Mutating a nanobody against a D-alanyl-D-alanine dipeptidase

A glutamate on a helix of the target, a D-alanyl-D-alanine dipeptidase from Actinomycetes, meets all three binding loops of the starting nanobody. Tyrosines and small hydrophobic residues lie near it, and several target loops complete the site.

Target sequence: MILLSDRRISAIALGDTGEPMIDLREIPELRIDSRLADPAGAYAHLREGVAHRLLDAQRVLPDGLRLLIVEAYRPLRLQTTYFEDYKAELRTVHPGWDDDRLHTEASKYVSPPDVAPHSTGGTVDLTLCTEQGLELDMGTEVNASPLASADACFTGSPRISATAREHRDLLSIVLSGVGLVNYPTEWWHWSYGDRYWALQTRSAQTRYGPVASV

Starting nanobody: QVQLVESGGGPVEAGGSLRLSCAASGRSFFPWAMAWFRQAPGKEREFLSVLSLNVGLVSIADSVKGRFTMSRDPAKITVYLQMNGLKPEDTAVYYCAAAYRPAWSGRPNEEYYRDWGQGTQVTVSS

Modelled complex:
Amino acid sequence: MILLSDRRISAIALGDTGEPMIDLREIPELRIDSRLADPAGAYAHLREGVAHRLLDAQRVLPDGLRLLIVEAYRPLRLQTTYFEDYKAELRTVHPGWDDDRLHTEASKYVSPPDVAPHSTGGTVDLTLCTEQGLELDMGTEVNASPLASADACFTGSPRISATAREHRDLLSIVLSGVGLVNYPTEWWHWSYGDRYWALQTRSAQTRYGPVASV
Amino acid sequence: QVQLVESGGGPVEAGGSLRLSCAASGRSFFPWAMAWFRQAPGKEREFLSVLSLNVGLVSIADSVKGRFTMSRDPAKITVYLQMNGLKPEDTAVYYCAAAYRPAWSGRPNEEYYRDWGQGTQVTVSS
Repeated sequence: MILLSDRRISAIALGDTGEPMIDLREIPELRIDSRLADPAGAYAHLREGVAHRLLDAQRVLPDGLRLLIVEAYRPLRLQTTYFEDYKAELRTVHPGWDDDRLHTEASKYVSPPDVAPHSTGGTVDLTLCTEQGLELDMGTEVNASPLASADACFTGSPRISATAREHRDLLSIVLSGVGLVNYPTEWWHWSYGDRYWALQTRSAQTRYGPVASV
Repeated sequence: QVQLVESGGGPVEAGGSLRLSCAASGRSFFPWAMAWFRQAPGKEREFLSVLSLNVGLVSIADSVKGRFTMSRDPAKITVYLQMNGLKPEDTAVYYCAAAYRPAWSGRPNEEYYRDWGQGTQVTVSS
């Protein structure tokens, strides 16, 4: 398992195709959950090519099921705040952990700012729901941390029901089929064109670099 | 949409105890933090306590420290407020709230919390 804190991730060269960011709320075929919305609406923005891949994935889901998008673009300023606040919480309850351990453990749940996948516009957190909007049992809620879930949030965790395993496998099949890769500590986290994707696909550089604003 | 439902309020004599609970109904995101607030008649809403569900860290407001404690059910998204040594000034509507983002410095701030319960009345008689 390779974490976003691994030096091999940060060593990947940055390239950017210049592909535009689009507002997913303007695409009626995609369902967007607003519970994690930031005030500026950044959460609903994604690289156009990634949005098209999500539409292709949705087309091959079984009848009656839909993707439910939770969060896409996250400005680097917000990413930095979230990462540092989470580390501060971990430091409080683990005063014996050194900075390297805090960084490593935090990166299992909140991406380090220097490799922030969500800030590229190539990363999306999502789940599955029915046509009526009922979320499928995925074994944990979206954003359940490793500590709070006893690592059940890990995509390959054996600590979930057979039904939840089937639902995670379905999500994985349709998203992998359109070229996205999973971050294995977070069953909901999928990306294209970022550093993690480049490592997994043996690409010499990223397709998407950080986006300052939308 | 997630609904937070408070229970356990009601009348109590001064010096008595109550245990409030807050449960999420329906499917929800795992909250980063859950908090208790209260609002006495004619006053602004007051922060009481917050629990970070990810690490189990609890912070209690100075005004109730030593009398109130906060805990959770580890098996589900349910939090509790144990209130001891109740006084007439504790009379208020008590609200549960949930936040879904890390924001250590923002925990007392109402704007940090995206979901709120409808509240449960606590009335402390003298």

That glutamate is target E89. Residues are numbered sequentially along each chain, not by an antibody scheme. All structures and binding effects here are computed, and only experiments could confirm them. Each variant is compared with the working design, the best one up to that point.

Q: In the binder's CDR1, W32 hydrogen-bonds to target E89 and lies against Y86, Y109 and V110, while Y100 in CDR3 touches target L36. What does W32→D/Y100→G do?

A: It is predicted to impair binding severely, and the starting design stays. No reliable pose emerges, so new contacts cannot be described. Losing two aromatic side chains and placing an acid near target E89 could both contribute.

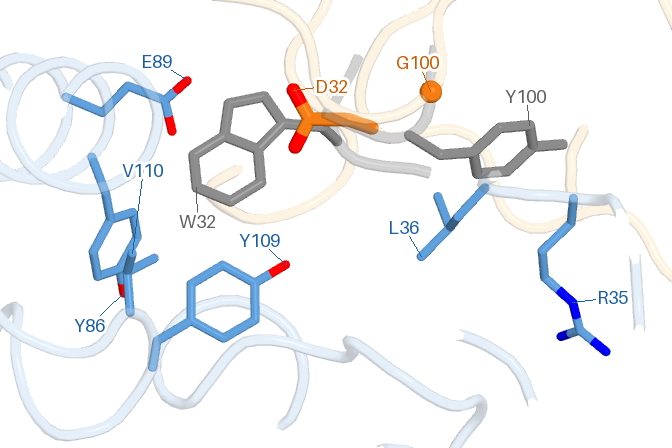
W32→D/Y100→G, with old side chains gray, new ones orange, and target residues including L36, Y86, E89 and Y109 blue. Each close-up shows one of several predicted models, with close polar atoms joined by dashes; the text goes by what most predictions agree on, which may be fewer bonds.

Q: Binder N54 in CDR2 touches target Y109 and hydrogen-bonds to S145. How does N54→I fare?

A: Predicted affinity is higher, and I54 enters the working design. The isoleucine gives up target S145 and rests against both Y86 and Y109. These aromatic rings probably suit a hydrophobic neighbour better than an amide.

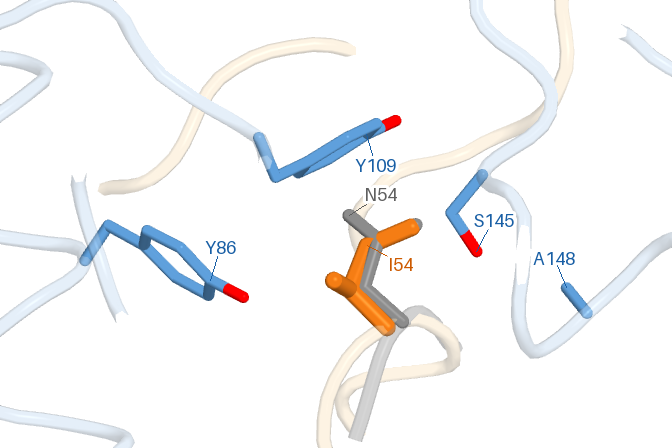
N54→I beside target Y86, Y109, S145 and A148.

Q: Binder R101 in CDR3 forms a salt bridge with target E71 and hydrogen-bonds to Y82 and the L36 backbone, but sits near the target's positive R74. What follows from R101→L?

A: The variant is less likely to bind, by the model, and is dropped. Leucine retains only contact with target Y82, and binder P102 loses target D85. Escaping the like charge apparently does not repay the lost polar interactions.

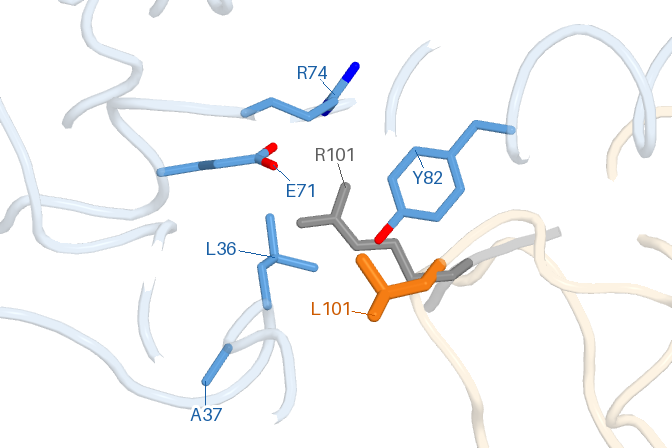
R101→L among target L36, E71, R74 and Y82.

Q: Binder S52 in CDR2 hydrogen-bonds to target E89. What about S52→N?

A: Predicted affinity is much lower, so serine stays. Asparagine still bonds to E89, and binder I54 even gains a backbone hydrogen bond to target S145. The contacts do not explain the loss, though the larger side chain may fit poorly.

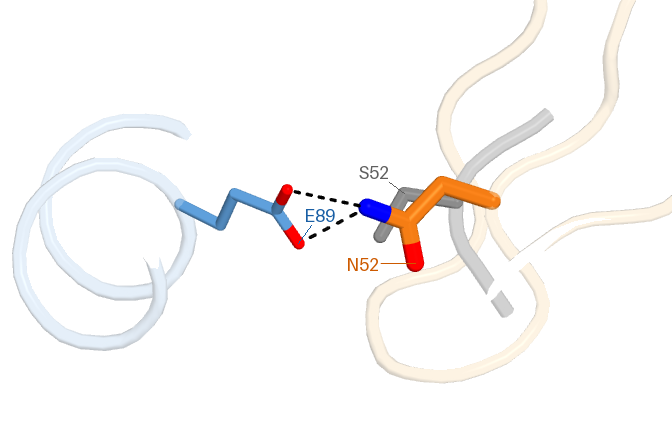
S52→N next to target E89.

Q: In the binder's CDR3, A103 grazes target D85, and W104 lies along target D85, A88, E89 and T92. What comes of A103→G/W104→G?

A: The pair is predicted to improve binding, and both glycines are carried forward. They only brush the helix, while binder L57 gains contact with target E89. Less bulk or a more flexible backbone may let the loops settle better, but neither mutation can be credited alone.

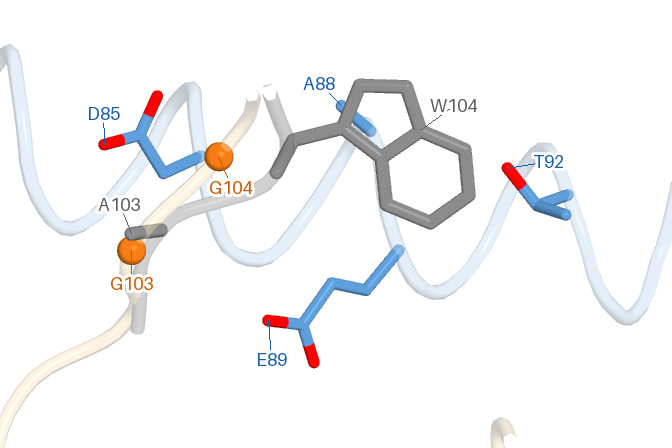
A103→G/W104→G by target D85, A88, E89 and T92.

Q: Binder R101 still pairs with target E71, and R107, also in CDR3, now only skims target E89. How does R101→Y/R107→K compare?

A: It is predicted to impair binding and is set aside. Tyrosine keeps contact with target Y82 and the bond to the L36 backbone, but has no salt bridge to E71. Binder K107 finds no stable partner, and binder R27 loses a salt bridge to target D137. The missing charge at 101 is a plausible cause, although this variant does not isolate it.

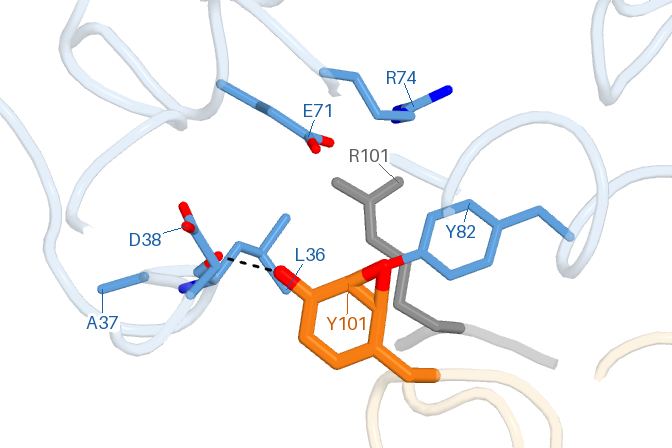
R101→Y with target L36, E71, R74 and Y82.

Q: Binder D115, at the end of CDR3, rests against target R35. What is the effect of D115→S?

A: Predicted affinity is about the same, and the working design keeps D115. Serine hardly reaches R35, suggesting that this contact contributes little despite the opposite charges.

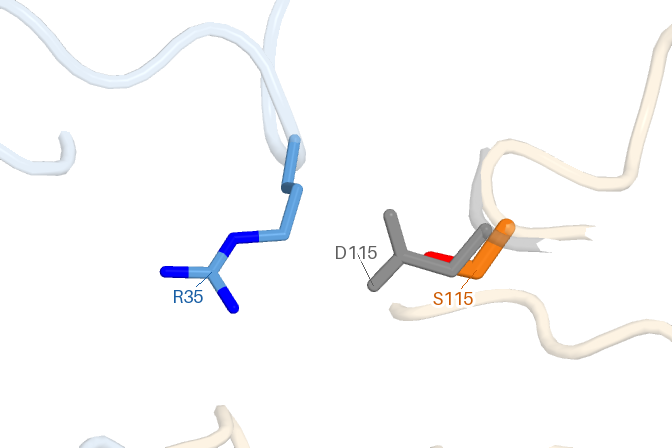
D115→S beside target R35.

Q: Binder R101 engages target L36, E71 and Y82, while R114 in CDR3 touches target R35 and hydrogen-bonds to the backbone of S34 and A37. What happens with R101→G/R114→D?

A: By the model, this variant is far less likely to bind, so both arginines remain. Glycine scarcely meets target Y82, and the aspartate makes no lasting contact. Binder R27 also loses target D137, and binder W32 loses target Y109 and V110. Removing both sets of interactions seems to loosen the interface well beyond CDR3.

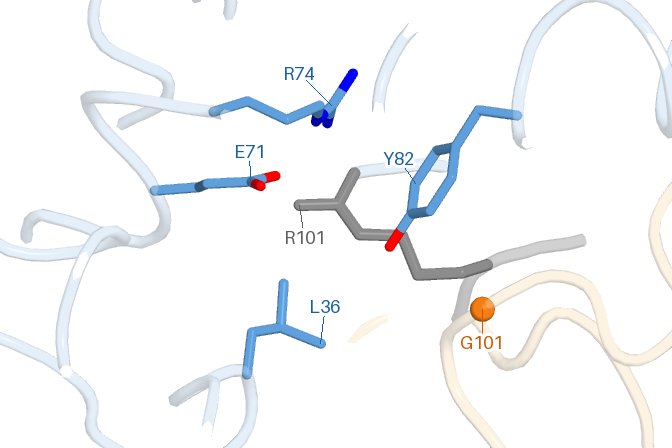
R101→G with target L36, E71, R74 and Y82.

Q: Binder V55 in CDR2 sits against target Y86, E89, L90 and V93. Where does V55→P lead?

A: Predicted affinity is sharply lower, and proline is not kept. It holds the other helix contacts but loses target Y86. Farther away, binder F29 loses target V142, and binder framework residue I77 loses target E141. Proline restricts the backbone and lacks an amide hydrogen, so it may distort CDR2.

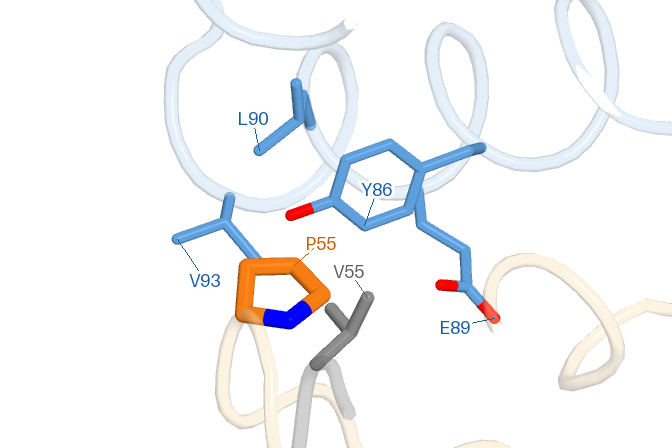
V55→P against target Y86, E89, L90 and V93.

Q: Binder F29 in CDR1 nestles among target D33, R35, L36, V70 and V142. What does F29→Y bring?

A: Predicted binding is essentially unchanged, and F29 stays. Tyrosine keeps those neighbours and adds a hydrogen bond to target D33, while the backbones of binder G103 and G104 bond to target E89. Losses at target D137, Y109 and Y86 may offset these gains.

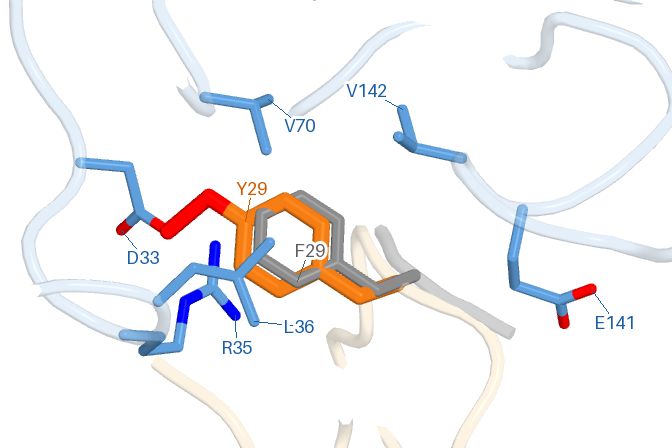
F29→Y among target D33, R35, L36, V70 and V142.

Q: Binder R101 combines its salt bridge to target E71 with hydrogen bonds to L36 and Y82. How does R101→K turn out?

A: The variant is about as likely to bind, by the model, and arginine is retained. Lysine loses those hydrogen bonds but preserves the salt bridge and still leans on target Y82. Set beside the uncharged replacements, this suggests that positive charge matters most here, even with target R74 nearby.

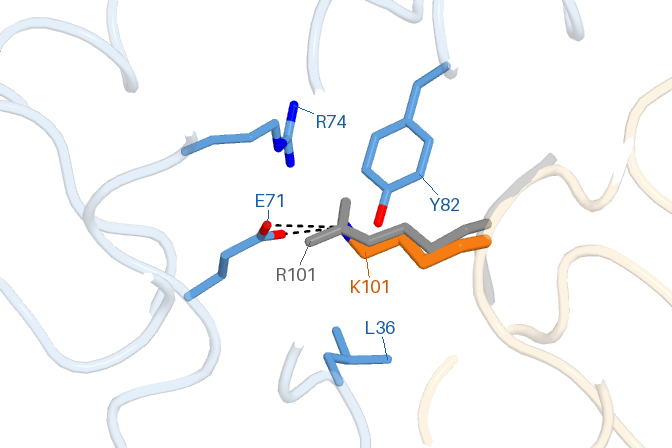
R101→K near target L36, E71, R74 and Y82.

Q: Binder F29 contacts target D33, R35, L36, V70 and V142, and L57 in CDR2 covers target E89, T92 and V93. What results from F29→V/L57→P?

A: Predicted affinity hardly moves, and neither mutation is adopted. Valine touches only target L36 and N143, and proline only V93. Binder S52 loses its bond to target E89, but new backbone hydrogen bonds, from binder S28 to target E135 and from the two introduced glycines to E89, may compensate.

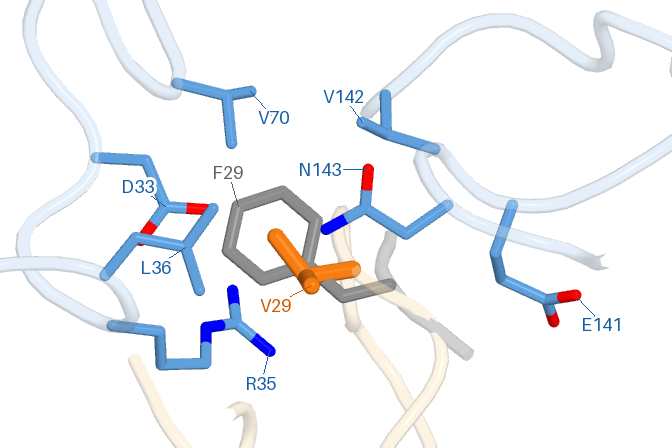
F29→V with target residues including L36, V70, V142 and N143.

Q: Binder R107 makes glancing contact with target E89. What does R107→K do alone?

A: It leaves predicted binding about level, so R107 stays. Lysine has no steady contact with the target. This points to R101→Y as the likely source of the earlier loss with R101→Y/R107→K.

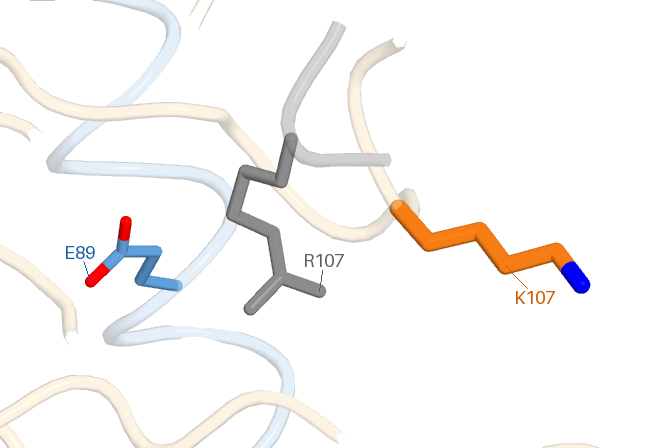
R107→K and target E89.

Q: Binder V55 offers a purely hydrocarbon side chain to target Y86, E89, L90 and V93. What about V55→T?

A: This mutation is predicted to improve binding and joins the working design. Threonine lets go of target V93 but keeps the other neighbours and adds a hydrogen bond to E89. It probably benefits from having valine's branched shape together with a hydroxyl for the carboxylate.

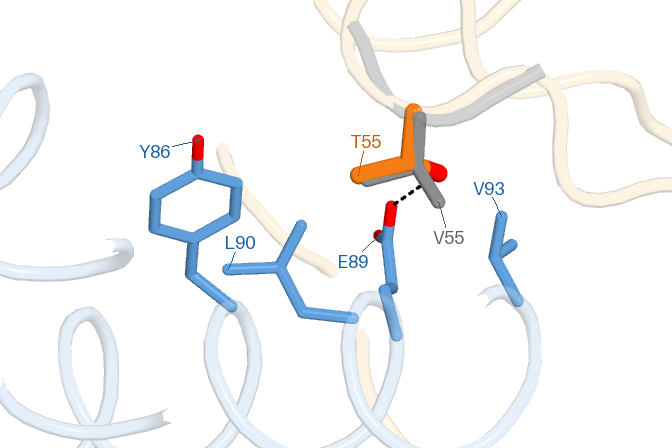
V55→T against target Y86, E89, L90 and V93.

Q: Binder Y100 in CDR3 lies against target R35 and L36. How does Y100→V fare?

A: Predicted affinity is far lower, and tyrosine stays. The nanobody shifts on the target, with the V100 backbone bonding to target N143. Binder F30 gains contacts at target T140 and S145, while binder F29 leaves target R35, V70 and V142. The large ring at 100 may help hold the original orientation.

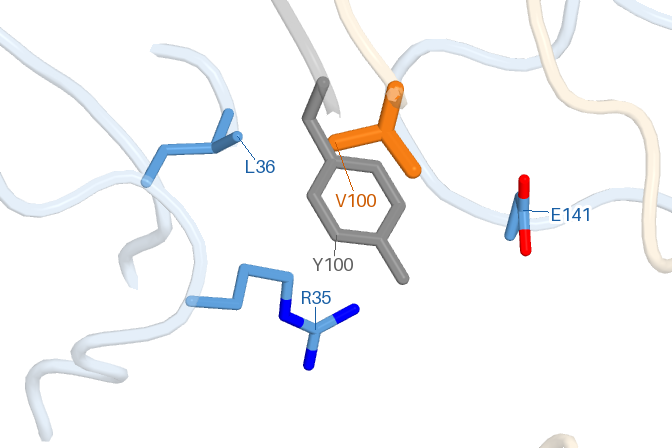
Y100→V near target R35, L36 and E141.

The best design overall carries N54→I/V55→T/A103→G/W104→G. Its predicted affinity is much higher than that of the starting nanobody, and its interface is modelled with confidence.

Final sequence: QVQLVESGGGPVEAGGSLRLSCAASGRSFFPWAMAWFRQAPGKEREFLSVLSLITGLVSIADSVKGRFTMSRDPAKITVYLQMNGLKPEDTAVYYCAAAYRPGGSGRPNEEYYRDWGQGTQVTVSS

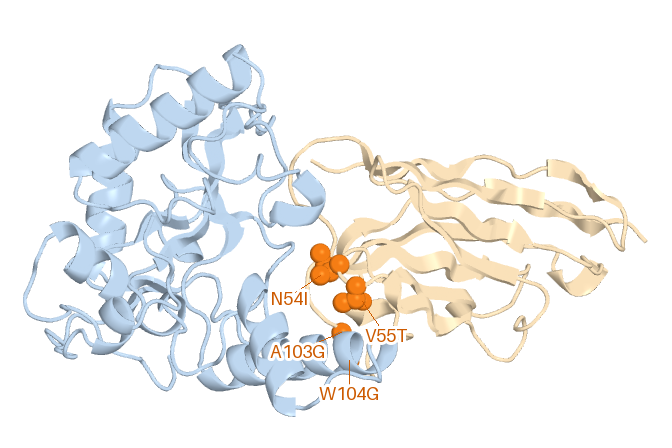
The final complex, with the target pale blue, the binder pale orange, and side chains that differ from the start as orange spheres.

Along the target helix, the predictions favor hydrogen-bond donors around E89, supplied by binder W32, S52 and T55, and a hydrophobic side chain at binder 54 against target Y86 and Y109. They also prefer glycines at 103 and 104, judged as a pair. Across the site, they favor tyrosine at binder 100 against target R35 and L36, and a positive charge at 101, either arginine or lysine, to pair with target E71. Binder F30 adds a backbone bond to target V142 but is untested, and binder W32 and R114 look useful, though neither is mutated alone.

Binder positions 29, 57, 107 and 115 tolerate the replacements tried. The changes to avoid, by the model, are asparagine at 52, proline at 55, a small residue at 100 and an uncharged one at 101.